Nanobody design against an actinomycete methyltransferase domain

An arginine near the end of a helix stands out at this site on a methyltransferase domain-containing protein from Actinomycetes, offering both a long side chain to lean against and a backbone to hydrogen bond with. The binder is a 114-residue nanobody. Nothing here has been tested at the bench: structures and outcomes alike are computed.

Target sequence: MARRDGGSDDSTGALRLRWFATLLSRFAAGSLIDLGSGHGLFAQLAADRGWRVTAQDARGDRFPEDDRIAWEVSDVRDVDLLGYDLISCLGLFYHLTLEDQLSLLDRSRGVPIILDTHVANERPAPMTLSEPVAPQGYRGRYYREPDQVTHSTASWGNADSFWPRPQALYRMLDERGYDVMASVPFYLPTRTFFLCLPRGAAAVTA

Starting nanobody: QVQLVETGGGLVQPGGSLRLSCTASGFTISDKAMTWYRQAPGKQRELVAVIIDFLDLINYTDSVRGRFTISRDNTKNMVYLQMNSLKPEDTAVYYCNVLVRRSWGQGTQVTVSS

Here is the predicted structure of the unmutated complex.
Amino acid sequence: MARRDGGSDDSTGALRLRWFATLLSRFAAGSLIDLGSGHGLFAQLAADRGWRVTAQDARGDRFPEDDRIAWEVSDVRDVDLLGYDLISCLGLFYHLTLEDQLSLLDRSRGVPIILDTHVANERPAPMTLSEPVAPQGYRGRYYREPDQVTHSTASWGNADSFWPRPQALYRMLDERGYDVMASVPFYLPTRTFFLCLPRGAAAVTA
Amino acid sequence: QVQLVETGGGLVQPGGSLRLSCTASGFTISDKAMTWYRQAPGKQRELVAVIIDFLDLINYTDSVRGRFTISRDNTKNMVYLQMNSLKPEDTAVYYCNVLVRRSWGQGTQVTVSS
């Protein structure tokens, strides 16, 4: 899944890089997989900080030339996540369906996550967000990607991107053994960095 | 090279207290997410407490909340775990680490037994 055109802003990008760097600096460096890496800016930042980086995206055409990074062209639904010390999931999660979000979190269990996503709120929404819904009991809203927008009254369903409310996201994480240690709204009320730590033990390194 | 050495374990009766210490070398703890984990016999190692300096972010696993306190002394490069109201289920080897490092020290044994 690639980052959308028109969904990013130069000031937003700089702020995201700054917060990622801040959170990342709290860790001893190890192996990191950067999901939905896009142009690879976050992956390159992590490599600058001494991480052994794999950068995954569905598209390889935007990857820079950088021999420090293992660039992987693949579907995020097929990535093996358990071989890494840290997962970065930055600007990807809110583009996923609920089903893909849950699958991703299931496959991440036991590995810390730095997550940067939109969450839904109670306020009236623009036409690209549905009325409040609760698929599988997770309160949130569906998000219609700009490249598939037809009109606001179109049927909403499980094939749309899903924006959980904060409490639903916390529940999705809690059910999969994660505690949220930090939650930093930084750009919009809905846009937040989360530091998610597994309650289960980190693997022993030889 | 990074090293973390745990001390302060021992045998204590239920309801007792212990203070664990962790001496870090090879890096400065002041800006790092520092953790305590524990491993009971036959069980997986589990997170007990984490402290992220700068934001004063502290979290605990539910079973120890209100009884254990994580703290740090940046001038000594040390992390502590004050354990009060100890229960037999707290019996484990306790490990200090920096997130996300996967190398572990010897740990320190805590045994809560009447």

Numbering runs sequentially along each chain rather than by an antibody scheme. At the start, the arginine, target Arg26, meets CDR1 and CDR2 of the nanobody. CDR2 also covers target Met181 and Ala182, while CDR3 lies around target Phe27 and Ala28. Every edit is in the nanobody, and each mutant is compared with the working design, the best so far.

The first mutant combines K32Y in CDR1 with D53E in CDR2, and it underperforms in silico. Binder Lys32 hydrogen bonds to the backbone of target Ser25 and rests against Arg26, while binder Asp53 has no consistent contact. The mutant cannot be placed reliably. A rigid tyrosine may fail to reproduce the lysine's reach, though the edits are not separated.

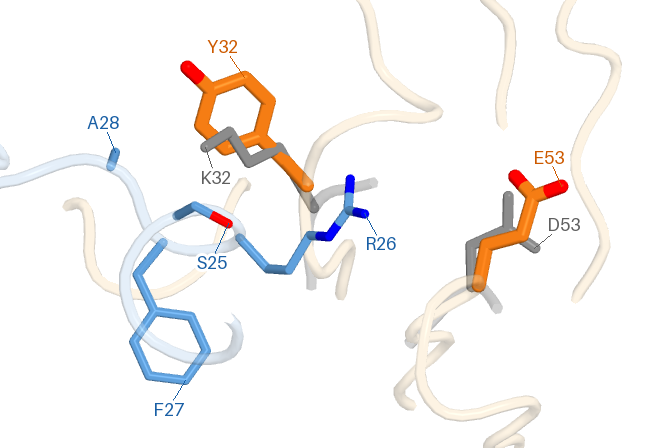
K32Y and D53E near target Ser25, Arg26 and Phe27, with old side chains gray, new ones orange and target residues blue. Only one of the repeated predictions is pictured each time, with dashes for its possible hydrogen bonds; only those that persist from model to model count as bonds in the text.

V50L, in CDR2, is predicted to be harmful. The valine sits against target Met181, and with leucine the docking becomes uncertain. Both side chains are nonpolar, so the likely problem is shape or the extra carbon.

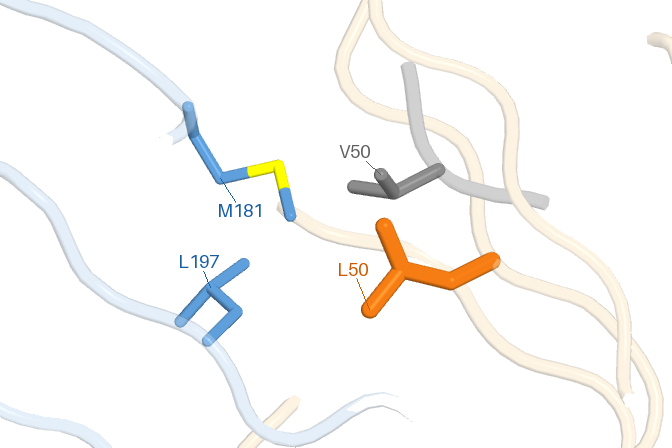
V50L beside target Met181 and Leu197.

With D53V and S103P, predicted binding is much weaker. Neither binder Asp53 nor Ser103, in CDR3, holds a steady contact, and the mutant has no dependable placement, so contacts do not explain the result. Proline might distort the base of CDR3.

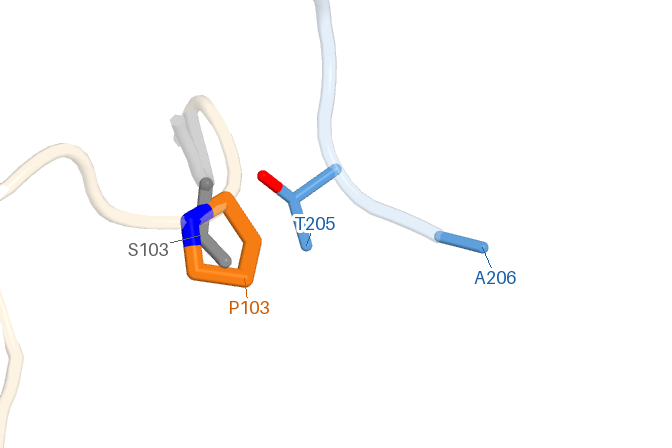
S103P, laid onto the working design's pose, near target Thr205 and Ala206.

The CDR3 pair V100I and S103Q underperforms in silico. Binder Val100 nestles among target Phe27, Trp51, Asp85 and Pro112, a largely nonpolar pocket. Isoleucine keeps that chemistry and adds a carbon, yet the complex is no longer modelled with confidence. Either edit could be responsible.

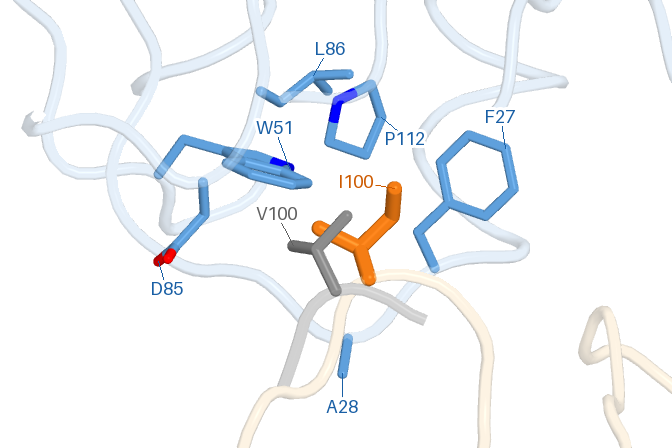
V100I among target Phe27, Trp51, Asp85 and Pro112.

V50L together with S103G is predicted to be very harmful. The valine's fit against target Met181 again gives way to an uncertain pose. Since the drop exceeds that of V50L alone, glycine seems to add a cost, perhaps by loosening CDR3.

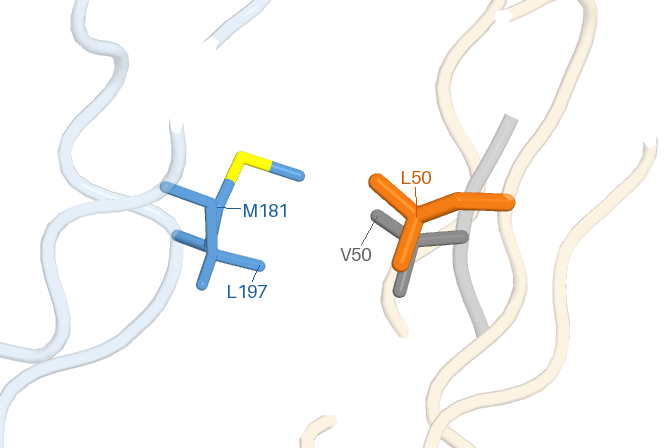
V50L next to target Met181 and Leu197.

Predicted binding falls sharply with D31Y in CDR1 and L57Y in CDR2. Binder Asp31 makes a backbone hydrogen bond to target Arg26, and binder Leu57 lies against target Ala182. No trustworthy arrangement emerges with the tyrosines, one or both of which may be too bulky.

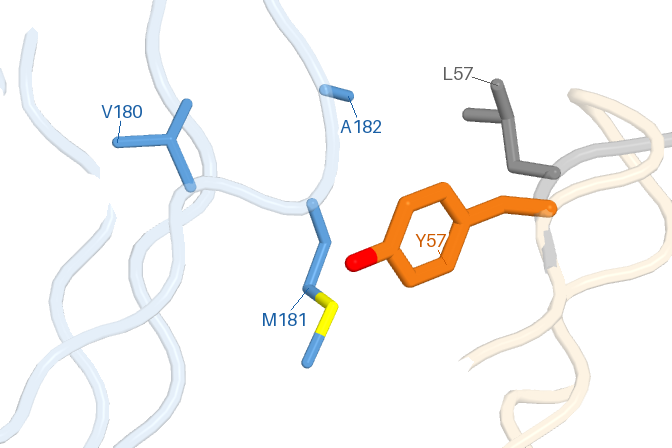
L57Y near target Val180, Met181 and Ala182.

The mutant carrying F54A in CDR2 and V100P in CDR3 outperforms in silico. Alanine still touches target Arg26, as the phenylalanine did, and neighbouring binder Leu55 now reaches it too. Proline keeps the valine's pocket contacts and adds target Ala28. Removing the aromatic ring may let CDR2 settle closer, and proline may steady CDR3, but the credit cannot be divided. Both edits enter the working design.

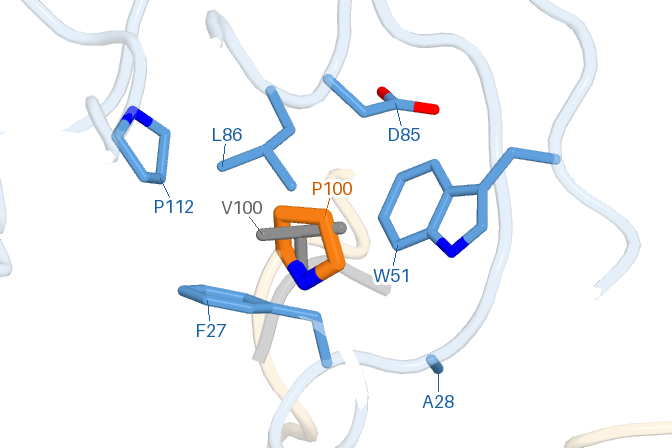
V100P among target Phe27, Ala28, Trp51, Asp85 and Pro112.

D31N with R102L, in CDR3, makes predicted binding far weaker. Binder Arg102 forms a salt bridge with target Asp85 and a hydrogen bond to the backbone of target Leu82, neither of which a leucine side chain can supply. Asparagine could in principle keep the backbone bond at binder position 31, so the arginine is the likelier loss, though the mutant's pose is too uncertain to tell.

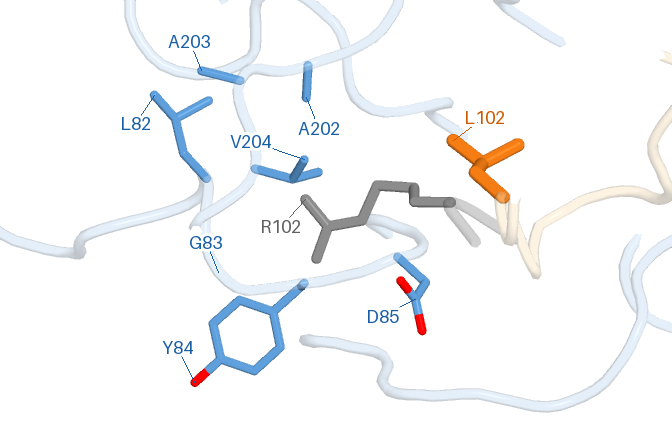
R102L, laid onto the working design's pose, near target Leu82, Asp85 and Val204.

Combining I52M in CDR2 with the reversion P100V is predicted to be harmful. Methionine keeps the isoleucine's contact with target Arg26, but valine lacks the proline's contacts with target Phe27 and Ala28. Binder Leu55 leaves Arg26, while binder Lys32 and Ala33 gain contacts with target Arg26 and Phe27, respectively. A less complete fit in the pocket may matter, as may the more flexible methionine.

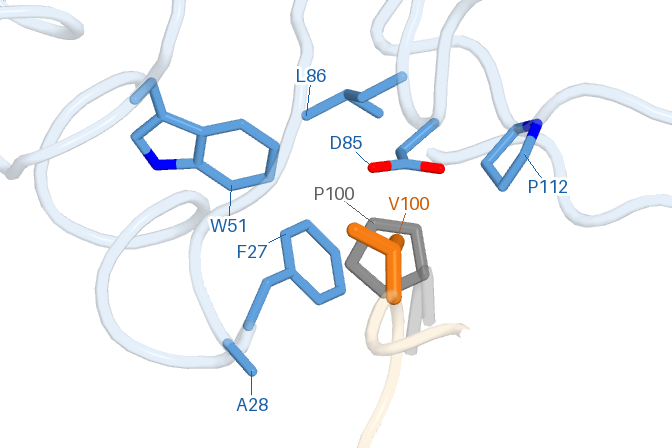
P100V among target Phe27, Trp51, Asp85 and Pro112.

R101S, in CDR3, underperforms in silico. Neither side chain touches the target consistently, and the only contact lost is between binder Leu55 and target Arg26. The effect may be indirect, through loop shape or charge.

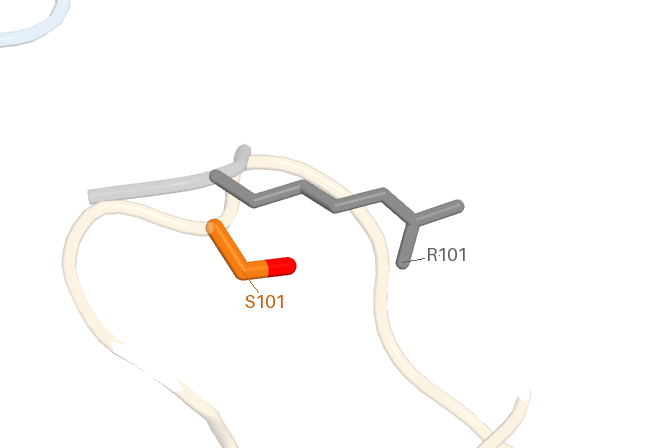
R101S, with no target residue close enough to be drawn.

P100L is predicted to be helpful. Leucine keeps target Phe27 and Pro112, gives up Ala28, Trp51 and Asp85, and reaches Leu86. The nanobody shifts: its Lys32 meets target Arg26, its Ala33 meets target Phe27, and its framework Leu47 trades side-chain contact with target Arg199 for Met181. Binder Asp31 and Leu55 let go of Arg26. Leucine branches farther from the backbone than valine or isoleucine, which plausibly helps it reach the pocket's nonpolar lining. This edit is carried forward.

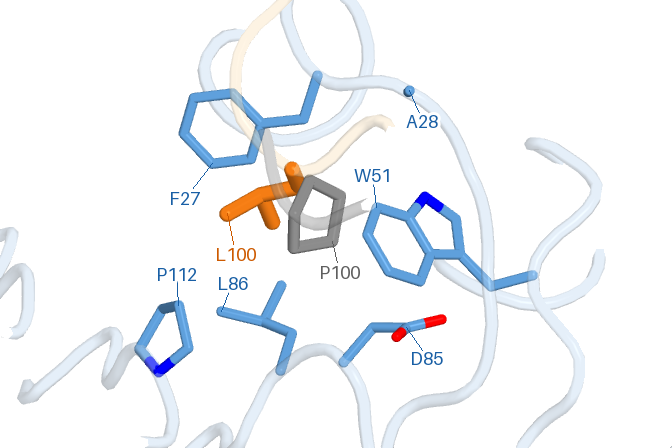
P100L among target Phe27, Leu86 and Pro112.

L57I leaves predicted binding about the same. Either isomer rests on target Ala182. Binder Leu55 picks up target Thr22 and Leu23, and binder Tyr37 picks up target Ala201, while binder Arg102 loses its close packing with target Asp85. The extra contacts bring no net gain, and the working design keeps Leu57.

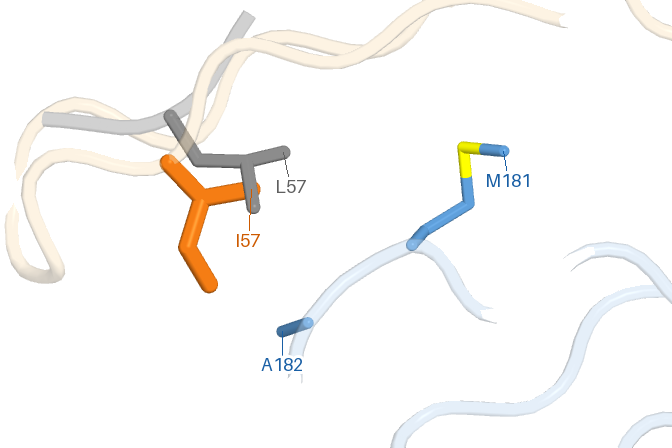
L57I beside target Met181 and Ala182.

R101S plus R102G underperforms badly in silico. In the working design, binder Arg101 now touches target Ala28, and binder Arg102 pairs with target Asp85. Without them, no reliable complex is found. R101S alone cost less in an earlier design, which suggests that losing the second arginine, or adding a flexible glycine, compounds the damage.

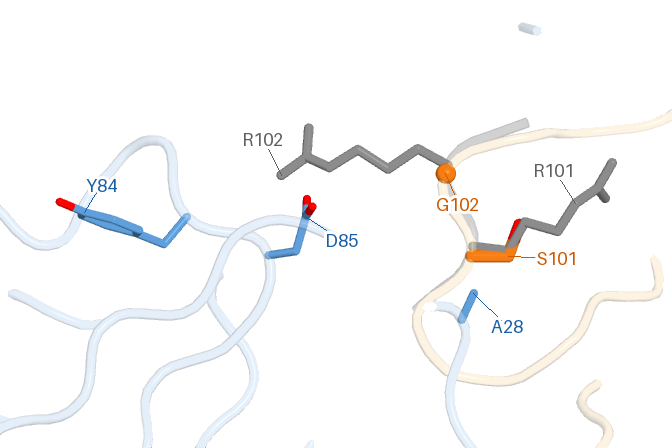
R101S and R102G, laid onto the working design's pose, near target Ala28, Tyr84 and Asp85.

Predicted binding is stronger with the CDR2 edits D53E and L55I. Binder position 53 still has no steady partner. Leucine at binder position 55 touched target Trp19 and Val184, whereas isoleucine keeps only Trp19, and binder Arg102 packs less closely with target Asp85. These contacts do not account for the gain. Both edits are kept, and since D53E is evidently tolerated here, K32Y becomes the likelier culprit in the first mutant.

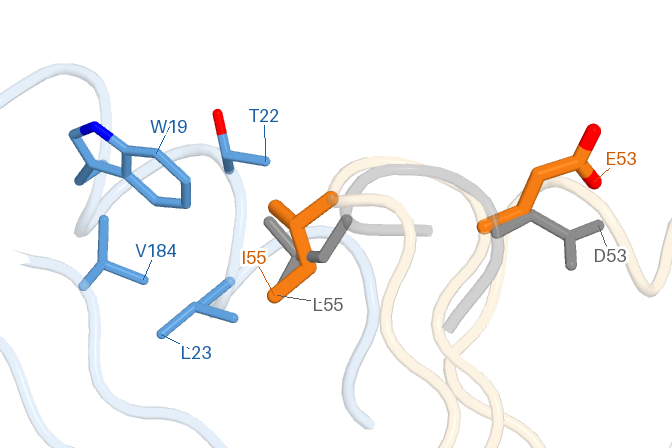
L55I and D53E near target Trp19, Thr22, Leu23 and Val184.

A54Y with V98D, in CDR3, is predicted to be severely harmful. Binder Ala54 sits against target Arg26 and binder Val98 against target Ala28, and the mutant finds no convincing fit. Tyrosine restores aromatic bulk, while aspartate puts a charge against a methyl group; either could be costly.

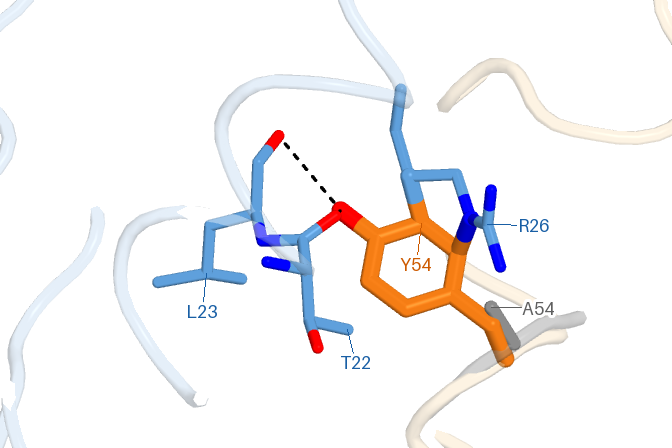
A54Y near target Thr22, Leu23 and Arg26.

The best design overall carries D53E, F54A, L55I and V100L. Its interface is modelled with confidence, and its predicted binding is far stronger than the starting nanobody's.

Final nanobody: QVQLVETGGGLVQPGGSLRLSCTASGFTISDKAMTWYRQAPGKQRELVAVIIEAIDLINYTDSVRGRFTISRDNTKNMVYLQMNSLKPEDTAVYYCNVLLRRSWGQGTQVTVSS

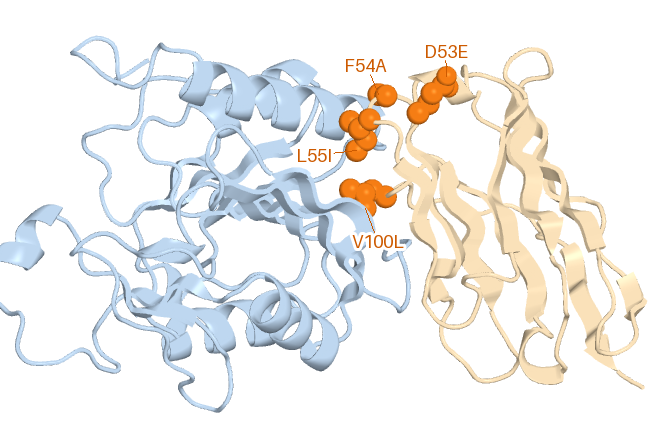
The final complex, with the target pale blue, the binder pale orange and side chains that differ from the start as orange spheres.

The predictions favor a binder that surrounds target Arg26 with Lys32, Ala33, Ile52 and a small residue such as Ala54, and sets an aliphatic side chain at position 55 against target Trp19. In CDR3, nonpolar Val98 and Leu99 cover target Ala28 and Phe27, and leucine is the best residue tried at position 100, against target Phe27, Leu86 and Pro112. Target Met181 and Ala182 suit valine at binder position 50 and leucine or isoleucine at 57. Backbone hydrogen bonds from binder positions 33, 45, 47 and 99 complete the fit.

The predictions also favor keeping binder Arg101 and Arg102, although the latter's role is unsettled: in the final model it bonds to the backbone of target Val204 and lies near the like-charged target Arg52, with no salt bridge to Asp85. V50L and R101S are each unfavorable alone. Tyrosines in CDR1 or CDR2, a charge at binder position 98 and replacements of binder Ser103 also look worth avoiding, though that evidence comes only from paired edits.